# A minibinder against an Actinomycetota phospholipase

The target is a phospholipase from Actinomycetota: MGWALAILVAATSHLAAPPVVTNSVDDFHRLVFATPLLQFAVAAERQQPPQFDWTTDWCSAPLVGSTGRSFDFTLPCRRHDFAYRNAKRLPGEWRAPMRRKFDEQFRRDMTATCAVRPMDQKVSCRSWAEIFFRAVRIAGGP

The starting binder is: MDIEEVVEKISEKHKVLTDEDKKAVAKFLKAIKKYSGKDHSSFFSKFSPEYWKALNRVVDKLVRKGKPDVLKEIFDFL

All structures and effects on binding described here are computed, not measured.

## The helices facing target Trp128 and Ile131

The first variant is K53D/N56D/P68L. In the binder, Lys53 has no stable partner, Asn56 packs against and hydrogen-bonds to target Trp128, and Pro68 rests on target Val123. The model suggests that affinity stays about where it was, so the starting design is kept. Asp56 retains the hydrogen bond and adds one to the target's Gly65 backbone, while Leu68 meets target Ser127. This looks like an even trade.

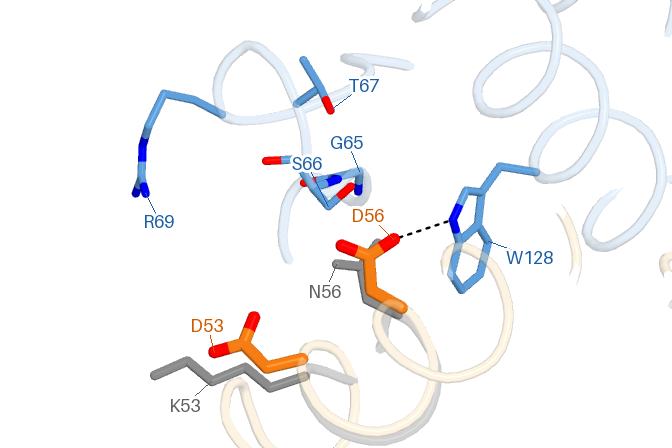
N56D and K53D with target Gly65, Arg69 and Trp128, showing old side chains in gray, new ones in orange and target residues in blue. The close-ups each come from a single predicted structure, whose polar contacts are dashed; the description keeps to bonds found in a majority of the models.

Y35R/S42A/L78P changes binder Tyr35 and Ser42, which graze target Ala139 and Asp57 respectively, and Leu78, which lies against target Ile138. Predicted engagement likely remains steady, and the mutations are not kept. Arg35 and Ala42 stay marginal and Pro78 lets go, suggesting that the binder's last residue contributes little.

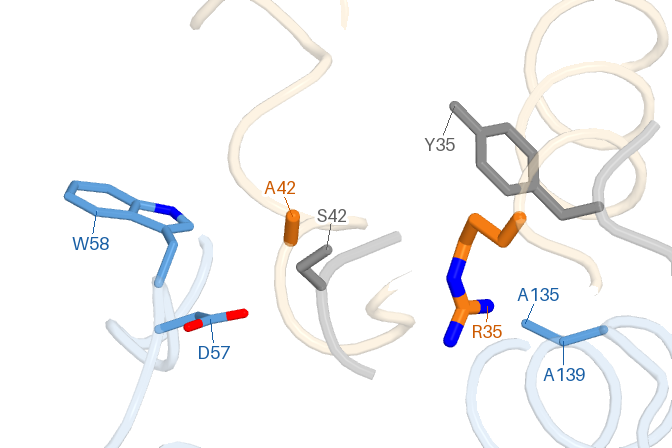
Y35R and S42A with target Asp57, Ala135 and Ala139.

In S45D/V59T/L71I/D76G, binder Ser45 starts out free, Val59 and Leu71 cover target Trp128 and Ile131, and Asp76 forms a salt bridge with target Arg134. Introducing these mutations lowers predicted affinity. Thr59 and Ile71 keep their partners, but the bridge goes, as does binder Phe75's contact with target Ile138. A hydroxyl in a nonpolar contact and a helix-loosening glycine could both contribute.

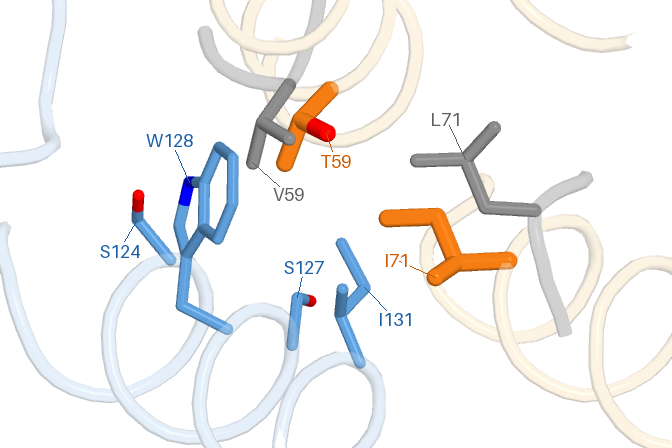
V59T and L71I with target Trp128 and Ile131.

I32K/S42G/K53P/F75H replaces binder Ile32, which sits on target Ala135 and Ile138, and Phe75, which spans target Ile131, Arg134 and Ile138, along with the peripheral Ser42 and Lys53. The computed binding outlook is strongly negative. No reliable complex emerges, so I can only guess that polar groups suit this greasy patch poorly, or that proline disrupts the binder's third helix.

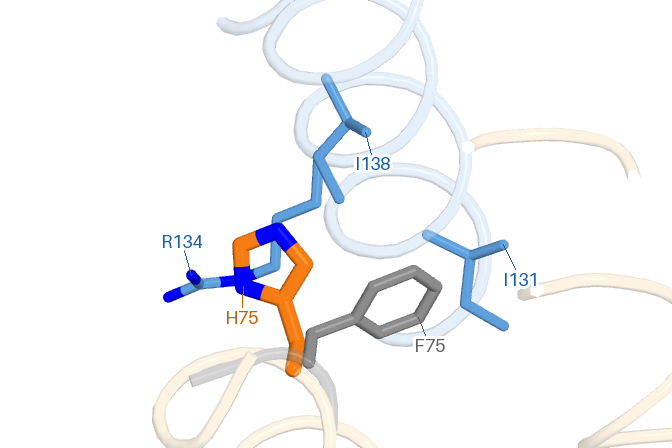
F75H overlaid on the earlier pose, with target Ile131, Arg134 and Ile138.

## Around target Phe132 and its helix

F44Y/L55Q/V59G alters binder Phe44, a loop residue touching target Phe132, and Leu55 and Val59, which both lean on target Trp128. The model suggests that affinity ends up far lower, and it cannot place the binder with confidence. Stripping the hydrophobic cover from that tryptophan is a plausible cause, though the tyrosine's share cannot be separated.

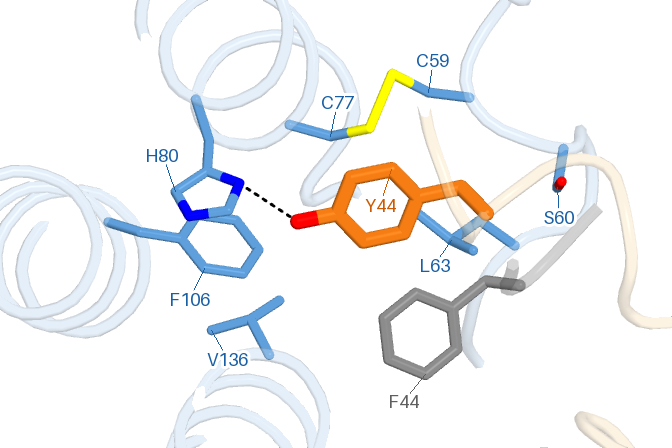
F44Y with target Cys59, Cys77, Phe106 and Val136.

I32F/G37L/F44Y/K53Y puts the same tyrosine in different company. Binder Ile32 contacts target Ala135 and Ile138, Gly37 skims the surface around target Ala139, and Lys53 is unengaged. This variant's modelled engagement likely fades. Tyr44 reaches target Ala61 as well as Phe132, and Leu37 finds target Tyr84 and Ala139, but binder residues 32 and 78 both lose target Ile138. Since a pose survives here, the tyrosine alone probably does not explain the previous collapse.

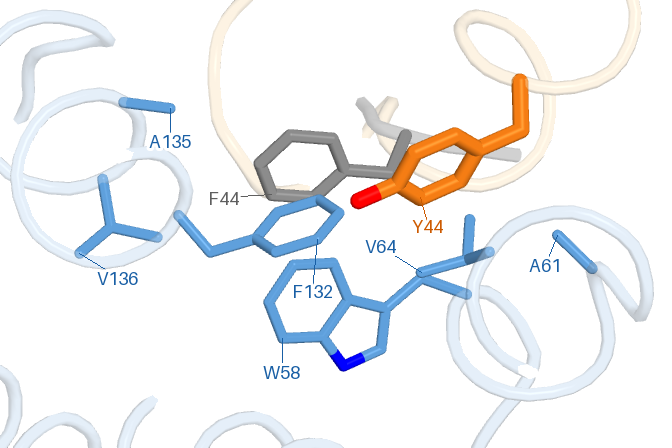
F44Y with target Ala61, Phe132 and Val136.

S41D/F44I stays within the binder loop, where Ser41 brushes target Asp57, Trp58 and Asp81 and Phe44 meets target Phe132. Introducing the pair sharply lowers predicted affinity, leaving no trustworthy pose. The new carboxylate may be repelled by the target's aspartates, and a branched isoleucine may be a poor substitute for a flat ring.

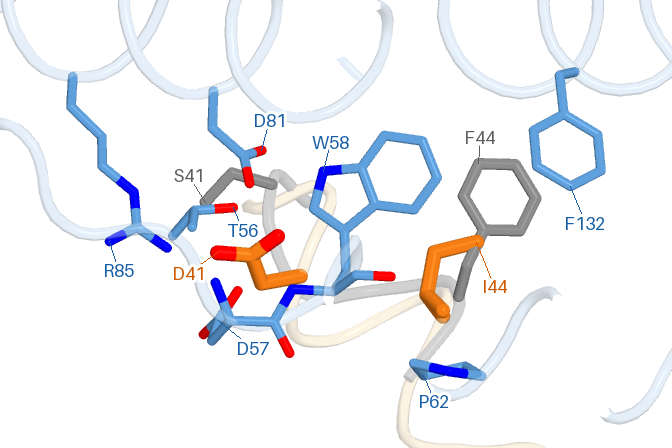
F44I and S41D overlaid on the earlier pose, with target Asp57, Asp81 and Phe132.

Next is K38R/S42P/F75W. Binder Lys38 and Ser42 lightly touch target Ala139 and Asp57, while Phe75 lies across target Ile131, Arg134 and Ile138. The predicted outlook for binding is much worse, with no dependable structure to inspect. Proline might distort the loop, or the larger indole might crowd the target helix.

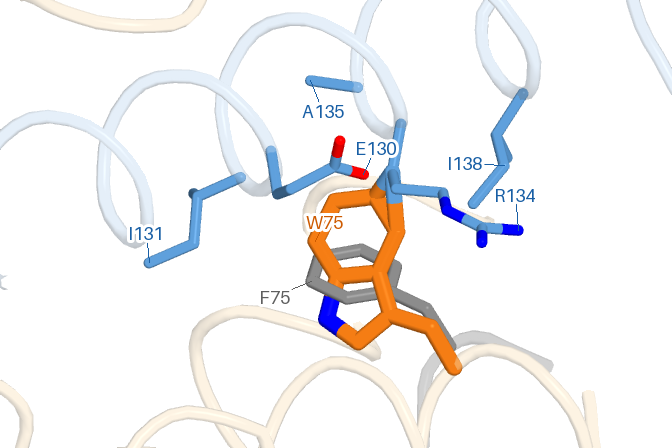
F75W with target Ile131, Arg134, Ala135 and Ile138.

S45H/D76A replaces the binder's unengaged Ser45 and its Asp76, the partner of target Arg134. The model suggests essentially unchanged affinity, so the starting design remains the best so far. His45 only grazes target Ser60, and the salt bridge disappears. That bridge seems dispensable, although a new backbone hydrogen bond between binder Lys38 and target Ala139 may compensate.

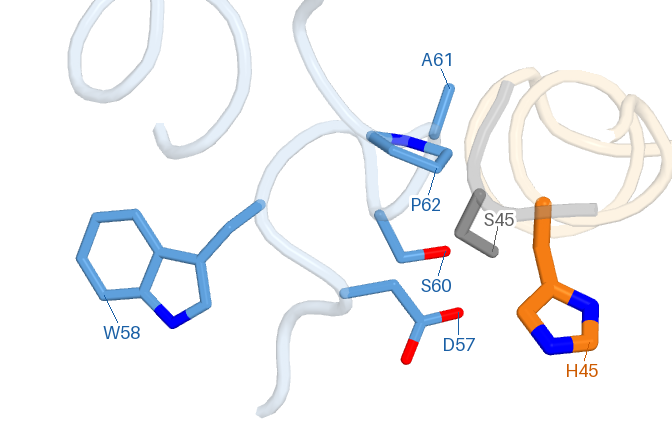
S45H with target Asp57, Ser60 and Pro62.

## The loop facing target Asp57 and the flanking helices

D39I/H40N changes binder Asp39, which has no lasting contact, and His40, which just reaches target Ala139. Predicted engagement likely intensifies, and this becomes the best design so far. Ile39 settles onto target Ala135, Val136 and Ala139, Asn40 hydrogen-bonds to target Asp57, and binder Lys38 now pairs with target Asp81. The loop seems better matched to both the nonpolar patch and the acids beside it, though neither mutation can be credited alone.

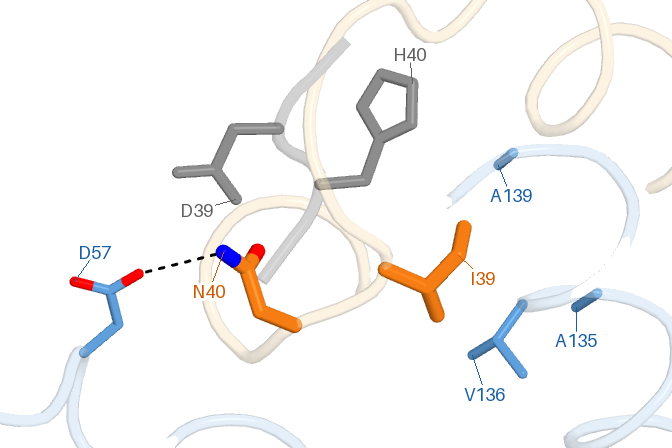
D39I and H40N with target Asp57, Ala135, Val136 and Ala139, the old binder overlaid on the new pose.

On that background comes S41K/S45N/N56D/K72L. Binder Ser41 now hydrogen-bonds to the target backbone at Asp57, Cys59 and Ser60, and Ser45 is free. Asn56 contacts target Val64, Gly65 and Trp128, and Lys72 sits against the like-charged target Arg134. Introducing the set raises predicted affinity, and all of it is carried forward. Leu72 packs along target Glu130, Ile131 and Arg134, Lys41 holds target Asp57 through a backbone hydrogen bond, Asp56 keeps the bond to target Trp128, and Asn45 stays free. Exchanging repulsion for packing at position 72 is an attractive explanation, but no variant isolates it.

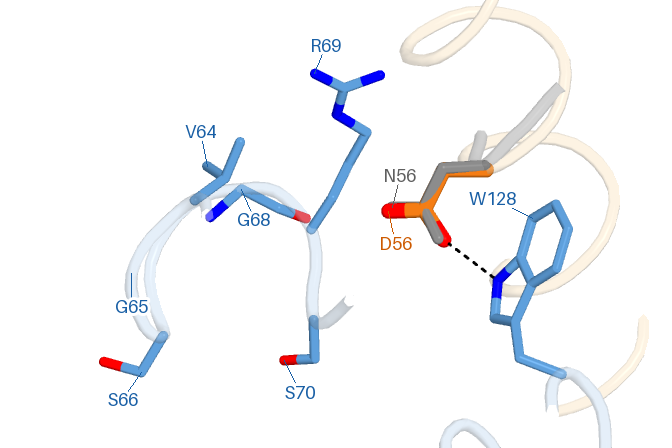
N56D with target Val64, Gly65 and Trp128.

K38R/F44W/F75W enlarges binder side chains already in contact: Lys38 with target Asp81 and Tyr84, Phe44 with target Cys59, Ala61 and Phe132, and Phe75 with target Ile131, Arg134 and Ile138. The modelled binding outlook is likely negative. Arg38 adds a salt bridge to target Asp57, but Trp44 trades target Cys59 and Ala61 for Pro62, and both Trp75 and binder Leu71 lose target Ile131. The indoles may be too bulky to seat as the phenyl rings do.

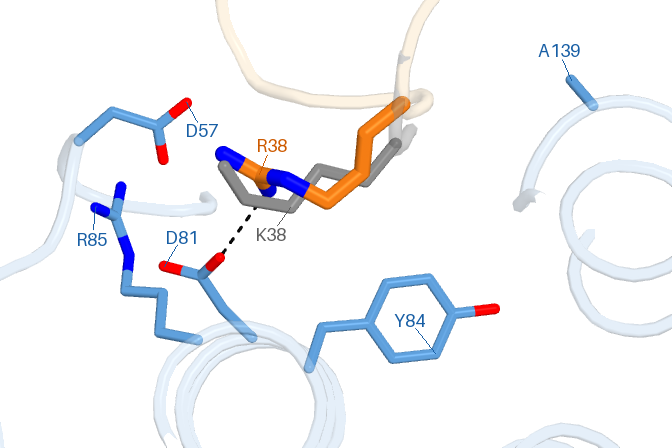
K38R with target Asp57, Asp81, Tyr84 and Arg85.

I32L/I39V/P68V swaps nonpolar residues for others of their kind. Binder Ile32 touches target Ala135 and Ile138, Ile39 touches target Ala135 and Val136, and Pro68 touches target Val123. The model suggests higher affinity than before, making this the best design so far. The binder shifts: Leu32 adds target Ala139, Val68 moves to target Ser127, and binder Ser42 engages target Asp57 and Asp81, while Val39 disengages and Lys41 gives up its hold. The benefit probably comes from reseating the interface as a whole.

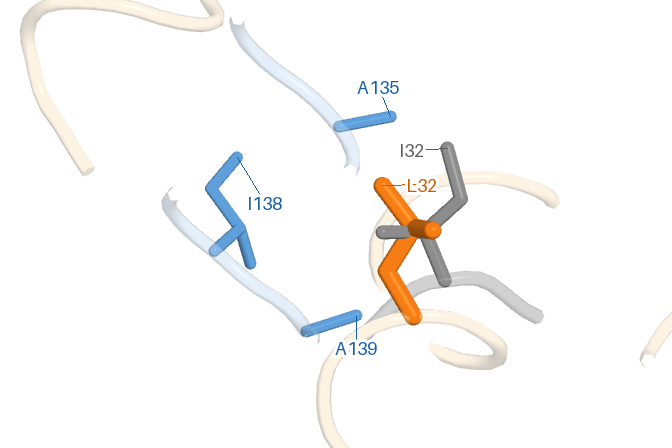
I32L with target Ala135, Ile138 and Ala139.

## The surface between target Pro62 and Phe132

In W52Q/D60Q/V68L, binder Trp52 initially bridges target Pro62 and Phe132, Asp60 skims target Gly65, and Val68 rests on target Ser127. Computed engagement likely fades a great deal. Gln52 makes only glancing contacts and the pose moves, although Leu68 keeps the same partner. Losing the broad aromatic surface is my leading suspect.

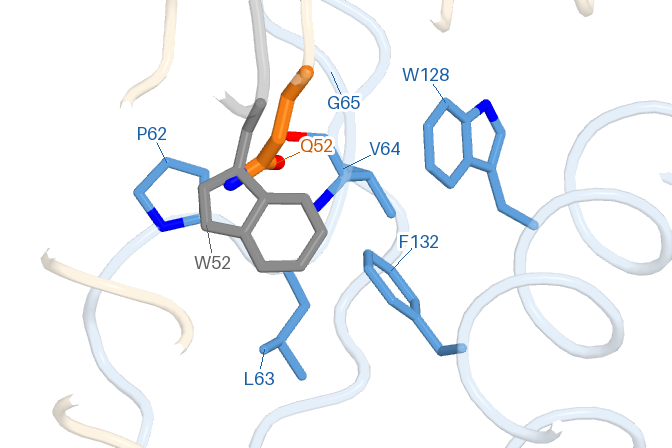
W52Q with target Pro62, Trp128 and Phe132.

S36G/F44K/W52Q changes binder Trp52 together with Ser36, which hydrogen-bonds to the target's Ala139 backbone, and Phe44, now enclosed by target residues 59 to 62, Phe73, Cys77, Phe106 and Phe132. Introducing these mutations greatly lowers predicted affinity. The new residues hardly reach the target, the binder shifts, and its Ser42 loses target Asp57. Burying a charged lysine in that largely hydrophobic pocket would presumably be costly.

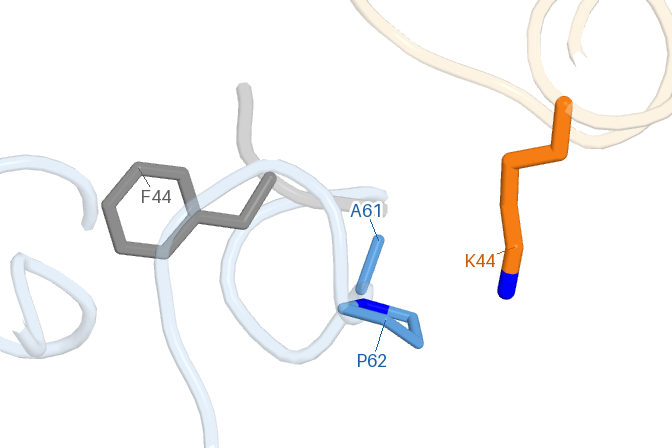
F44K with target Ala61 and Pro62, the old binder overlaid on the new pose.

W52Q/V63I pairs the same replacement of binder Trp52 with one at Val63, which contacts target Ser124. The predicted binding outlook is likely negative. Ile63 keeps its partner and adds target Ser127, whereas Gln52 loses target Phe132 and only brushes Pro62. This again points toward the missing tryptophan, and the milder loss suggests that other mutations added to the damage in the previous two variants.

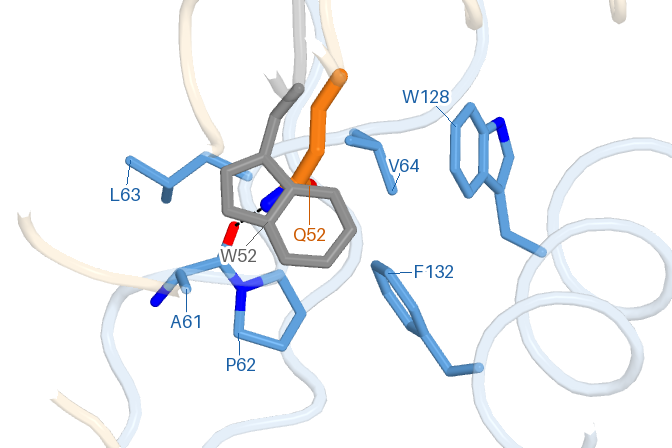
W52Q with target Pro62, Leu63, Val64 and Phe132.

## Target Ala135 and the neighboring pocket

F28H/L32G/S36A involves binder Phe28, which grazes target Ala135, Leu32, which covers target Ala135, Ile138 and Ala139, and Ser36, bonded to the target's Ala139 backbone. The model suggests far lower affinity and finds no convincing placement. Glycine removes a packing side chain and may loosen the binder's second helix, while alanine lacks the serine hydroxyl, so several causes are possible.

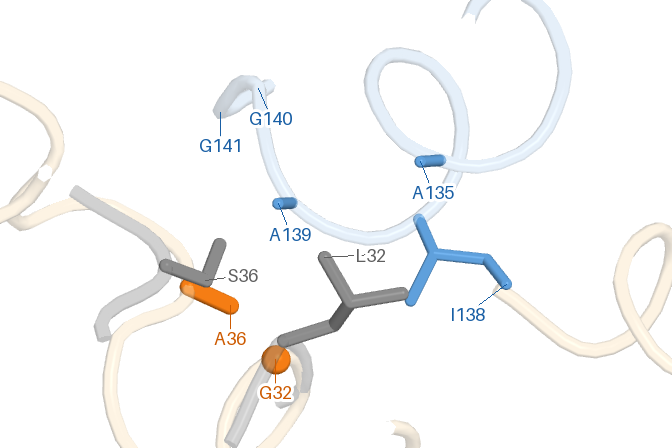
L32G and S36A overlaid on the earlier pose, with target Ala135, Ile138 and Ala139.

F43L/V63I changes binder Phe43, which lies on target Phe132, Ala135 and Val136, and Val63, next to target Ser124. Predicted engagement likely holds steady, and the pair is not adopted. Leu43 keeps those partners and picks up target Phe106 as binder Phe44 loses it, while Ile63 again adds target Ser127. Position 43 apparently manages without an aromatic ring.

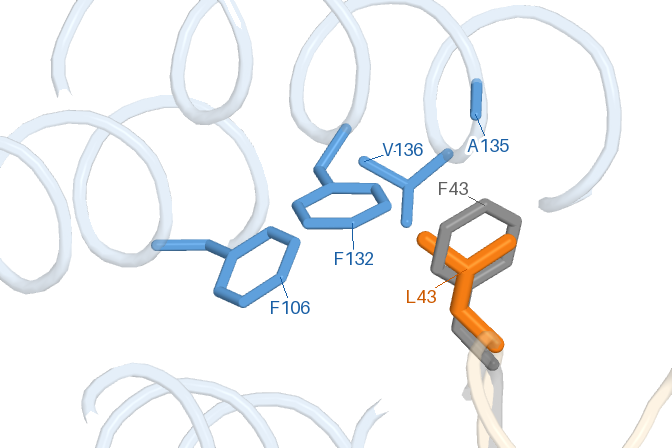
F43L with target Phe106, Phe132, Ala135 and Val136.

K33E/F44L/L55A/D76Y replaces binder Lys33, at the edge of target Ile138, Phe44 in its pocket, Leu55 on target Trp128, and Asp76, paired with target Arg134. Introducing them lowers predicted affinity steeply, and no credible pose remains. Smaller side chains at 44 and 55 may leave the hydrophobic interface underfilled, but there are no contacts to confirm it.

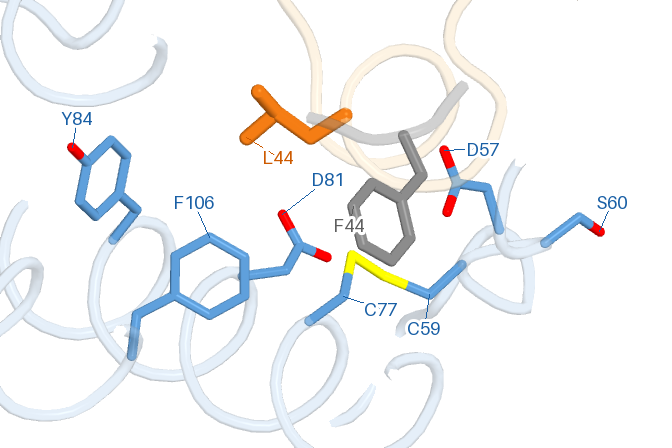
F44L overlaid on the earlier pose, with target Cys59, Cys77 and Phe106.

## What this target wants from a binder

The best design overall carries I32L/D39V/H40N/S41K/S45N/N56D/P68V/K72L. It has a confidently modelled interface and is predicted to bind far better than the start.

Its sequence is: MDIEEVVEKISEKHKVLTDEDKKAVAKFLKALKKYSGKVNKSFFNKFSPEYWKALDRVVDKLVRKGKVDVLLEIFDFL

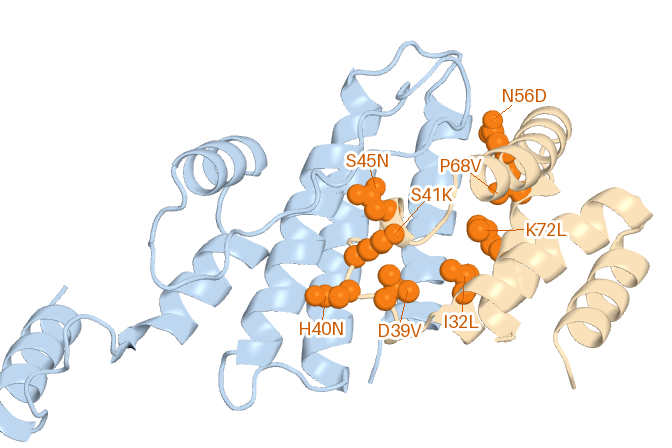
The final complex, with the target in pale blue, the binder in pale orange and side chains that differ from the start as orange spheres.

The predictions favor a hydrophobic center with closely fitted side chains. Binder Phe44 fills the pocket lined by target Phe73, Cys77, Phe106 and Phe132, Trp52 spans target Pro62 and Phe132, and Phe75 lies along the target helix from Ile131 to Ile138. Every variant replacing one of these aromatics fares worse in the model, though always alongside other mutations.

Around them, the predictions favor aliphatic residues: binder Leu55 and Val59 on target Trp128, Leu71 and Leu72 on target Ile131, and Leu32 on target Ala135, Ile138 and Ala139. At the rim they favor small polar groups, with binder Ser42 and Asn45 hydrogen-bonding to target Asp57 in the final pose, and Ser36 and Asp56 to the target backbone. Binder position 43 appears to accept leucine and position 63 isoleucine, and the salt bridge from Asp76 looks optional, at least in the starting pose.

The predictions disfavor combinations that put charged or polar side chains on the hydrophobic contacts, shrink those contacts to glycine or alanine, or enlarge binder Phe44 and Phe75 to tryptophan.